# Minibinder mutations against a bacterial DUF2000 domain-containing protein

Target sequence: MLFDTKIALIIRDDLASWQKMNVAAFLASGIAASYPQSIGEPYEDASGNGYLRLIGQPILIYGADHAALARALDRALTRGVQPALYTEEMFSTTHDAANREVVRGVERENLNLVGLAIRAERKVIDKIVDKLKFHQ

Starting binder, 82 residues: SRREELEKWAANNKKMLDFIKSQLDSGELSPFIQDFFYSYLDDSIKQLKDVLENEGMLEEEIRNLIEYAEALLKQNIEKYGQ

The site combined the target's N-terminus (Met1 to Phe3), a loop (Gly56 to Pro58), strand residues Lys6, Leu60 and Tyr62, helical residues Arg122, Asp126 and Val129, and the C-terminal tail (Lys131 to Gln136). The binder met it mainly through helix 2.

All structures and binding outcomes here were computed, and none was tested experimentally. Each variant was made from the reference, meaning the best design so far, and compared with it. Mutated residues always belong to the binder.

## Threonine in place of Asn13, glutamate in place of Asp42

Asn13 in helix 1 had no steady target contact, while Asp42 in helix 2 sat near the target's like-charged Asp126. Predicted engagement of the target waned. Glu42 gained a salt bridge to target Lys6 but remained near Asp126, so the longer acid probably left the repulsion unresolved. Thr13 made no lasting contact.

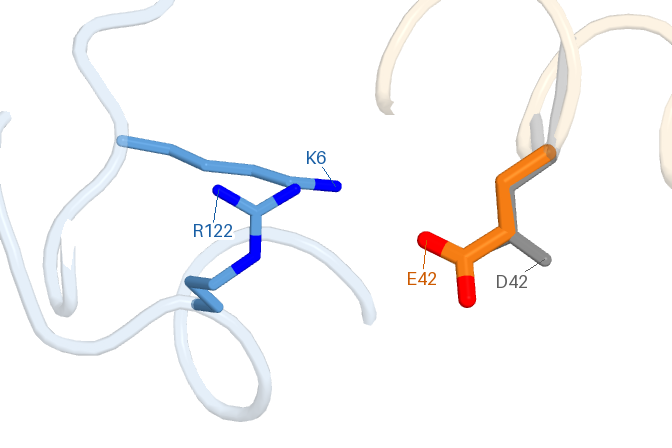
Glutamate (orange) in place of Asp42 (gray), with target Lys6 and Arg122 (blue). These views use one predicted model apiece and draw its polar contacts as dashes; the text goes by what most predictions agree on, which may be fewer bonds.

## Tyrosine in place of Trp9, histidine in place of Asn76

Trp9 in helix 1 rested against target Lys133 and Gln136, and Asn76 in helix 3 had no regular partner on the target. With the reference as the baseline, the pair raised predicted affinity and was carried forward. Tyr9 kept the same partners, His76 found none, and binder Gln82 left target Met1 and Leu2. A smaller aromatic ring may have suited the tail, though neither mutation was tested alone.

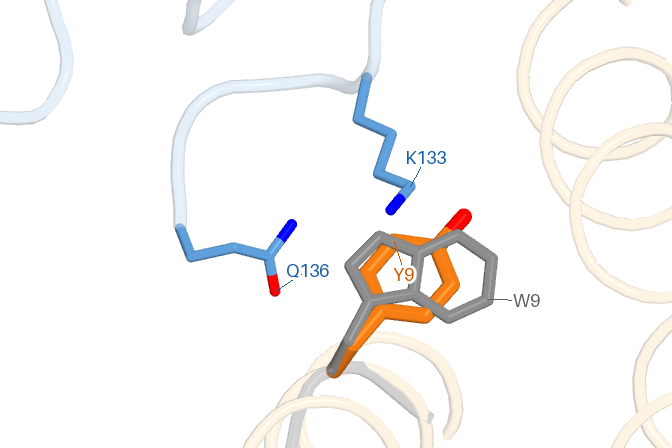
Tyrosine in place of Trp9, with target Lys133 and Gln136.

## Tyrosine in place of Arg2, leucine in place of Ser39

Arg2 in helix 1 lay near the target's like-charged Lys133. Ser39 in helix 2 touched target Leu60 and hydrogen-bonded to Arg122. Predicted affinity was lower than for the reference. Tyr2 made no steady contact, and Leu39 reached target Lys6, Pro58, Leu60 and Arg122 without the hydrogen bond. Binder Gln34 and Asp35 also lost their backbone bonds to target Met1 and Phe3, suggesting that the added bulk disturbed nearby polar contacts.

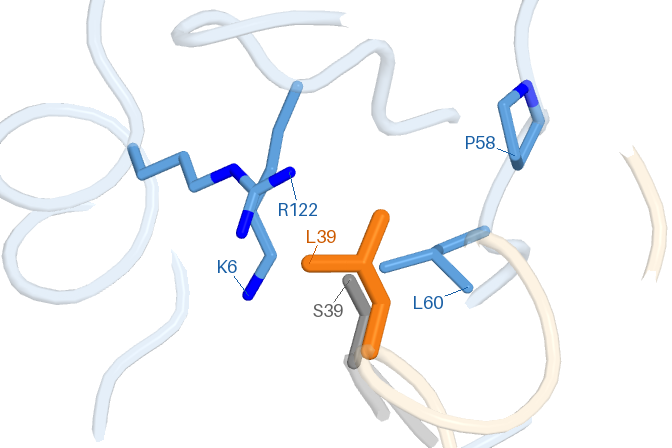
Leucine in place of Ser39, with target Lys6, Pro58, Leu60 and Arg122.

## Arginine in place of Lys46, aspartate in place of Gln47

In helix 2, Lys46 only grazed target Asp126. Gln47 lay along target Leu132, Lys133 and Phe134, hydrogen-bonding to the backbone of Phe134. Predicted binding went down sharply, and the complex could not be modelled reliably. Aspartate is shorter than glutamine and lacks its donor group, so it may have been unable to hold the tail.

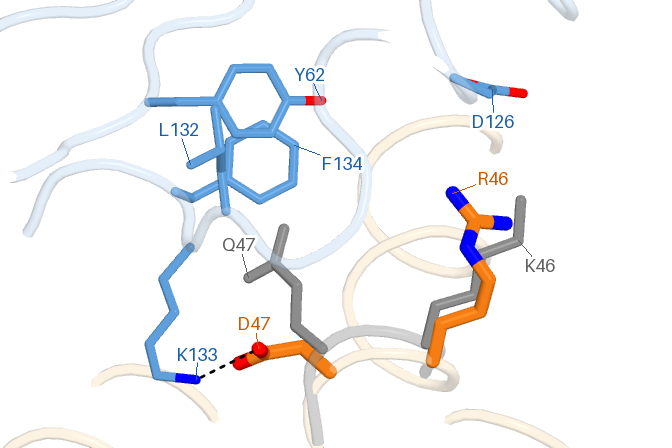
Aspartate in place of Gln47 and arginine in place of Lys46, with target Tyr62, Asp126 and Leu132 to Phe134.

## Glutamate in place of Asn12, glutamate in place of Asp50

Asn12 in helix 1 hydrogen-bonded to target Gln136, and Asp50 in helix 2 formed a salt bridge with target Lys131. Binding was expected to decrease greatly relative to the reference. Glu50 preserved the bridge, but Glu12 only brushed Gln136. The lost hydrogen bond was a plausible cause, although the longer side chain at 50 could have contributed.

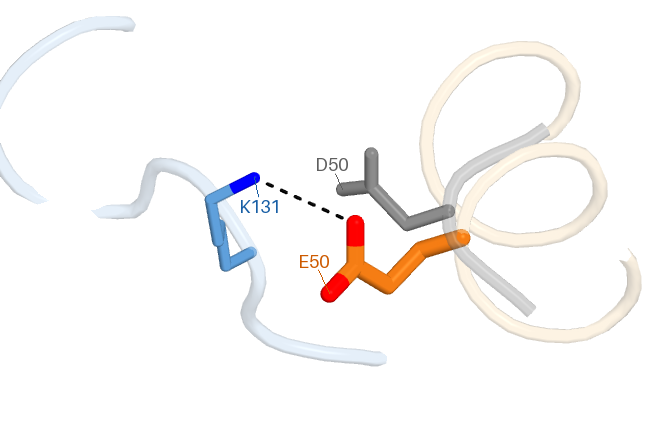
Glutamate in place of Asp50, with target Lys131.

## Valine in place of Tyr9, phenylalanine in place of Gln47

Tyr9 leaned on target Lys133 and Gln136, while Gln47 bonded to the backbone of target Phe134. Modelled engagement waned steeply. Val9 reached only Lys133, and Phe47 touched target Lys131 to Lys133 but lost Phe134. Binder Asp43 also came near the target's like-charged Asp126. Nonpolar contact apparently did not make up for the weakened hold on the tail's end.

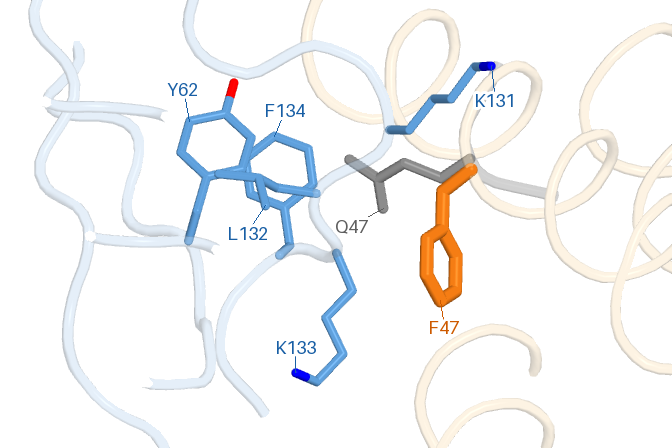
Phenylalanine in place of Gln47, with target Tyr62 and Lys131 to Phe134.

## Tyrosine in place of Phe32, lysine in place of Gln47

Phe32 in helix 2 covered target Gly56, Gln57 and Pro58, and Gln47 held target Leu132 to Phe134. These mutations lowered predicted affinity far below baseline. Tyr32 lost Gly56. Lys47 bonded to the backbone of target Val129 and Leu132 instead of Phe134, and binder Tyr9 lost target Gln136. The location of the hydrogen bond may therefore have mattered more than simply having one.

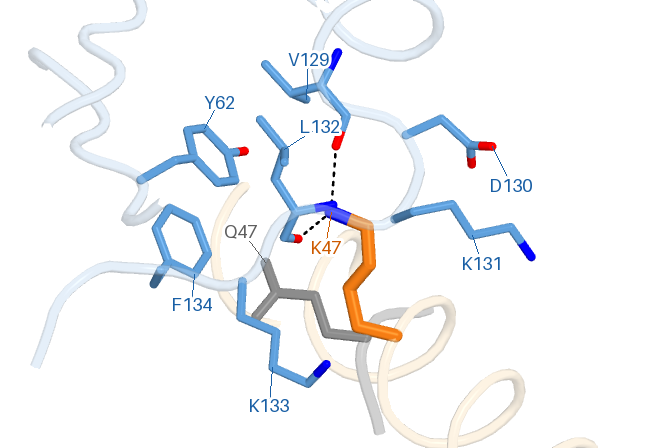
Lysine in place of Gln47, with target Tyr62 and Val129 to Phe134.

## Valine in place of Phe36, glutamate in place of Lys46

Phe36 in helix 2 sat against target Pro58 and Leu60, while Lys46 skimmed target Asp126. Predicted affinity was much lower than the reference's, with no dependable binding arrangement. Valine may have left the hydrophobic patch underfilled, and glutamate may have been repelled by Asp126.

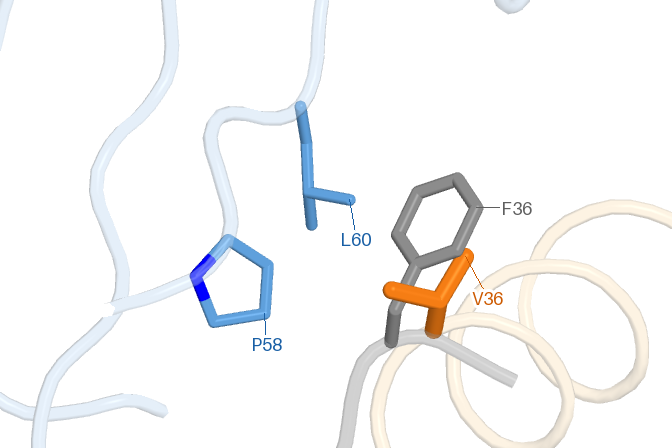
Valine in place of Phe36, with target Pro58 and Leu60.

## Glutamine in place of Asp35, asparagine in place of Asp43

In helix 2, Asp35 touched target Leu2, Phe3 and Pro58, bonded to the Phe3 backbone and formed a salt bridge with Arg122. Asp43 hydrogen-bonded to target Tyr62 and touched Phe134. Computed binding dropped heavily, leaving the binder's placement uncertain. Neutral amides cannot form salt bridges and accept hydrogen bonds less strongly, which could have hurt at either position.

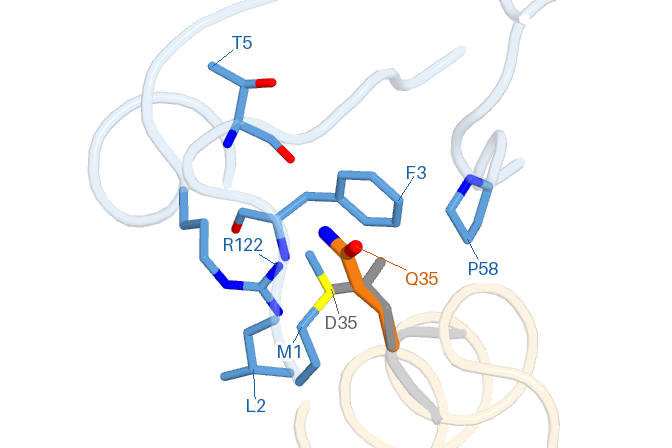
Glutamine in place of Asp35, laid onto the earlier design's pose, with target Met1 to Phe3, Thr5, Pro58 and Arg122.

## Alanine in place of Asn12, isoleucine in place of Tyr38

Asn12 bonded to target Gln136, and Tyr38 in helix 2 rested on target Leu2. A large decrease in binding was expected, and no trustworthy complex emerged. Alanine's side chain cannot hydrogen-bond and isoleucine lacks tyrosine's broad face, so the hold on both target termini may have suffered.

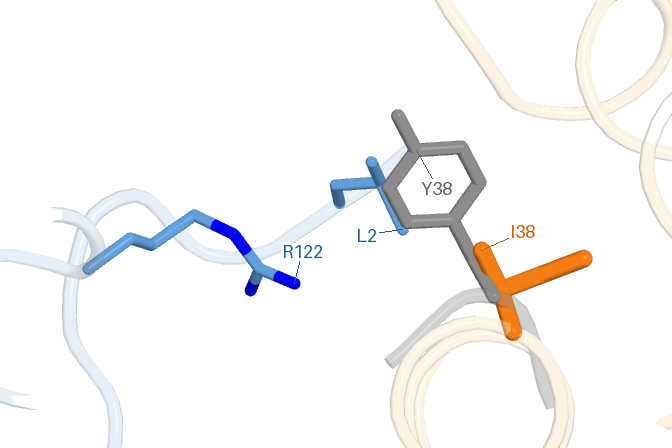
Isoleucine in place of Tyr38, with target Leu2 and Arg122.

## Threonine in place of Asn13, valine in place of Ser44

Asn13 had no steady target partner, and Ser44 in helix 2 made only glancing contact with target Phe134. Predicted engagement intensified, and this variant became the reference. Val44 settled against Phe134, offering a nonpolar surface suited to the ring. It was the likelier contributor, since Thr13 stayed off the interface and had also appeared in a poorer variant.

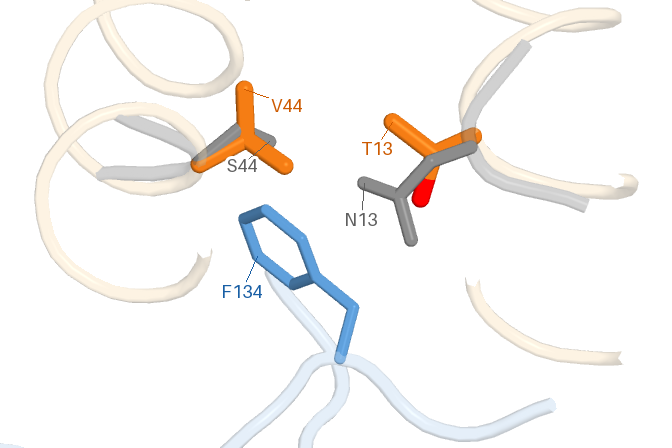
Valine in place of Ser44 and threonine in place of Asn13, with target Phe134.

## Glutamine in place of Tyr9, glutamate in place of Asp35

Tyr9 lay against target Lys133 and Gln136, while Asp35 linked the target's Phe3 backbone and Arg122. Against the reference, the pair greatly lowered predicted affinity, and the model gave no reliable placement. Glutamate kept the charge, so side-chain length at 35, the missing ring at 9, or both may have mattered.

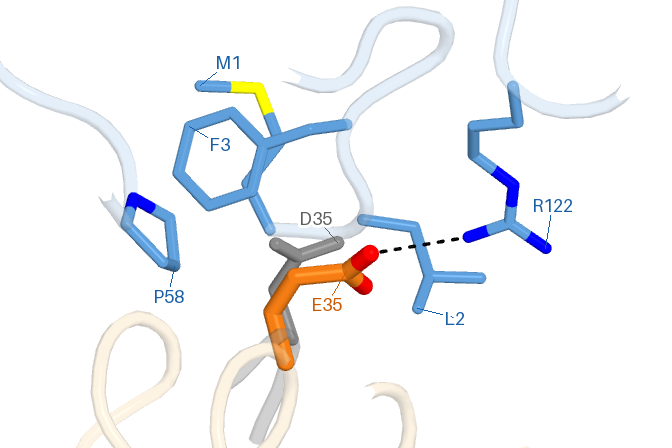
Glutamate in place of Asp35, with target Met1 to Phe3, Pro58 and Arg122.

## Methionine in place of Lys8, alanine in place of Asp35

Lys8 in helix 1 just reached target Gln136, and Asp35 bound target Phe3 and Arg122. Computed affinity was far lower than the reference's. Met8 remained marginal, while Ala35 touched target Leu2 and Phe3 but lost both polar links. Binder Gln34 and Ser39 also lost their hydrogen bonds, and Tyr38 shifted from target Leu2 to Met1. The aspartate probably organized this whole corner.

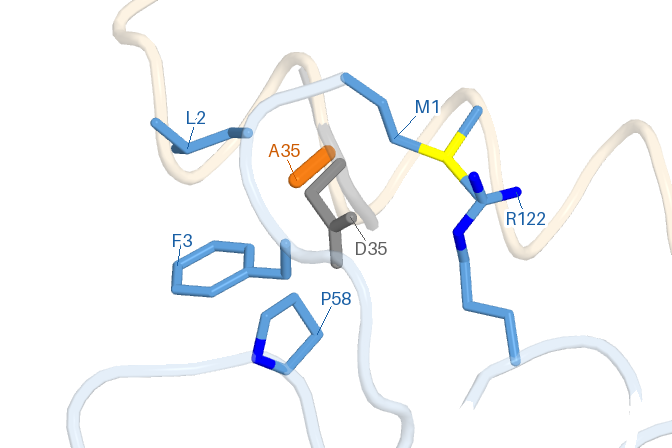
Alanine in place of Asp35, with target Met1 to Phe3, Pro58 and Arg122.

## Methionine in place of Asp43, asparagine in place of Asp50

Asp43 bonded to target Tyr62, and Asp50 paired with target Lys131. Predicted binding fell a long way, with no credible model of the complex. Methionine is a poor partner for a tyrosine hydroxyl and asparagine has no charge to attract lysine, so either loss could have been responsible.

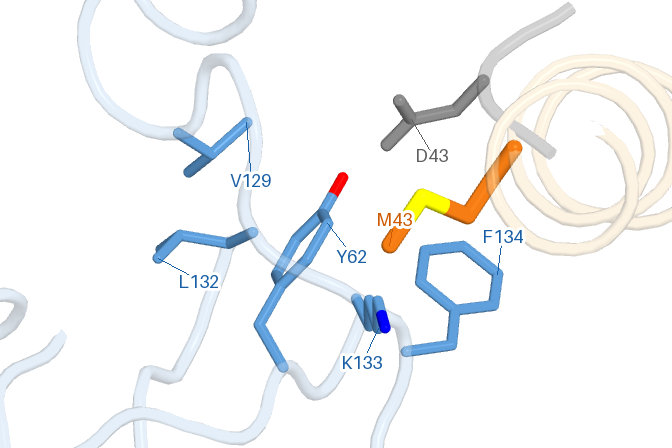
Methionine in place of Asp43, with target Tyr62, Val129 and Leu132 to Phe134.

## Isoleucine in place of Phe32, alanine in place of Val44

Phe32 spanned target Gly56 to Pro58, and Val44 pressed against target Phe134. Binding was expected to decrease substantially. Ile32 exchanged target Gln57 for Phe3, and Ala44 scarcely reached Phe134. Binder Asp43 also lost its close fit against target Tyr62 and neared Asp126. The smaller side chains probably covered both patches less well.

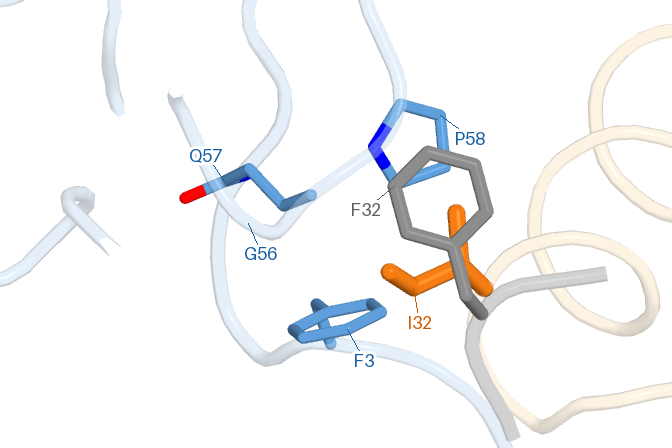
Isoleucine in place of Phe32, with target Phe3 and Gly56 to Pro58.

## Glutamate in place of Tyr9, arginine in place of Gln34

Tyr9 contacted target Lys133 and Gln136, while Gln34 in helix 2 bonded to the backbone of target Met1. Predicted engagement waned drastically, and the binder could not be placed with confidence. Any attraction between glutamate and Lys133 apparently failed to offset the loss of the ring, the change at 34, or both.

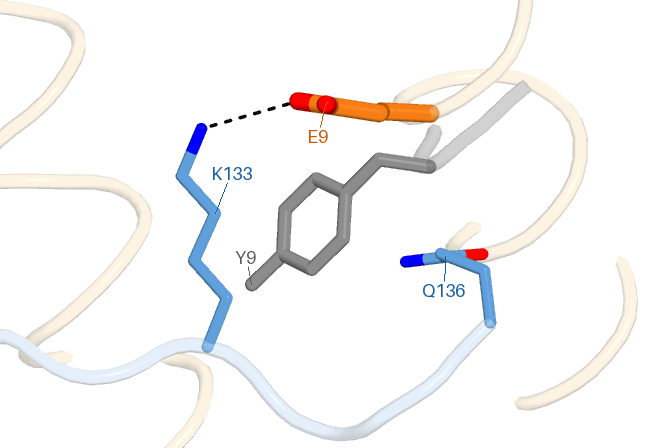
Glutamate in place of Tyr9, with target Lys133 and Gln136.

## Serine in place of Leu6, methionine in place of Ile33

Neither Leu6 in helix 1 nor Ile33 in helix 2 touched the target steadily. Together the mutations raised predicted affinity above baseline, and both were kept. The new residues also stayed off the interface, but binder Glu55 gained a salt bridge with target Lys133, and binder Arg2 no longer lay near that lysine. A small rearrangement within the binder may have improved charge pairing, though the contacts did not show how.

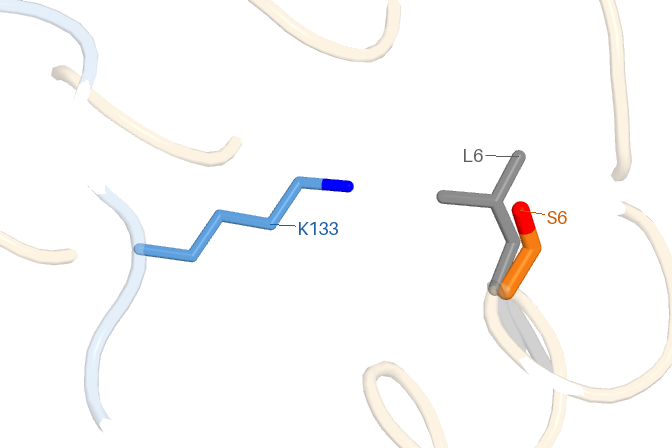
Serine in place of Leu6, with target Lys133.

## The final design

That variant was the best overall, with a confidently modelled interface and predicted binding far better than at the start. It carried Ser6, Tyr9, Thr13, Met33, Val44 and His76.

Final sequence: SRREESEKYAANTKKMLDFIKSQLDSGELSPFMQDFFYSYLDDVIKQLKDVLENEGMLEEEIRNLIEYAEALLKQHIEKYGQ

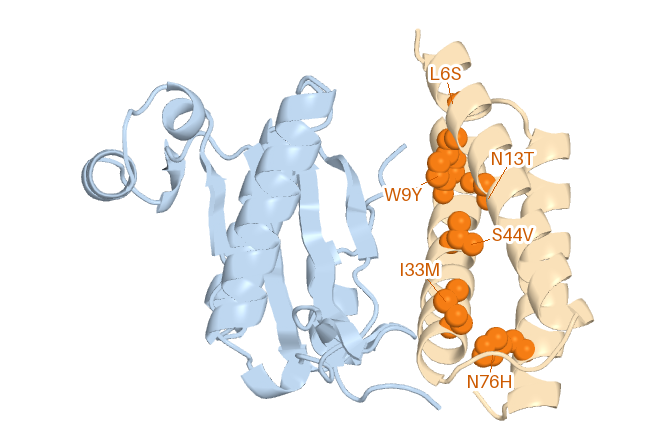
The whole final complex, with the target pale blue, the binder pale orange and side chains that differ from the start as orange spheres.

## What the predictions favored

Mutations came in pairs, so these preferences were inferred. Near the target's N-terminus, the predictions favored a short acid, binder Asp35, between the Phe3 backbone and Arg122, supported by Gln34, Tyr38 and a small hydrogen-bonding Ser39. Binder Phe32 and Phe36 supplied aromatic cover from the target's Gly56 loop to Leu60, and Asp43 partnered target Tyr62.

Along the target's tail, they favored binder Gln47 for the Phe134 backbone, nonpolar Val44 against its ring, and aromatic Tyr9 beside Lys133 and Gln136. Binder Asn12 bonded to target Gln136, while the acids Asp50 and Glu55 paired with target Lys131 and Lys133.

The changes to avoid, by these predictions, were replacing Asp35, Asp43 or Gln47, shrinking the hydrophobic contacts, removing the ring at 9, adding bulk at 39 and placing more negative charge near target Asp126.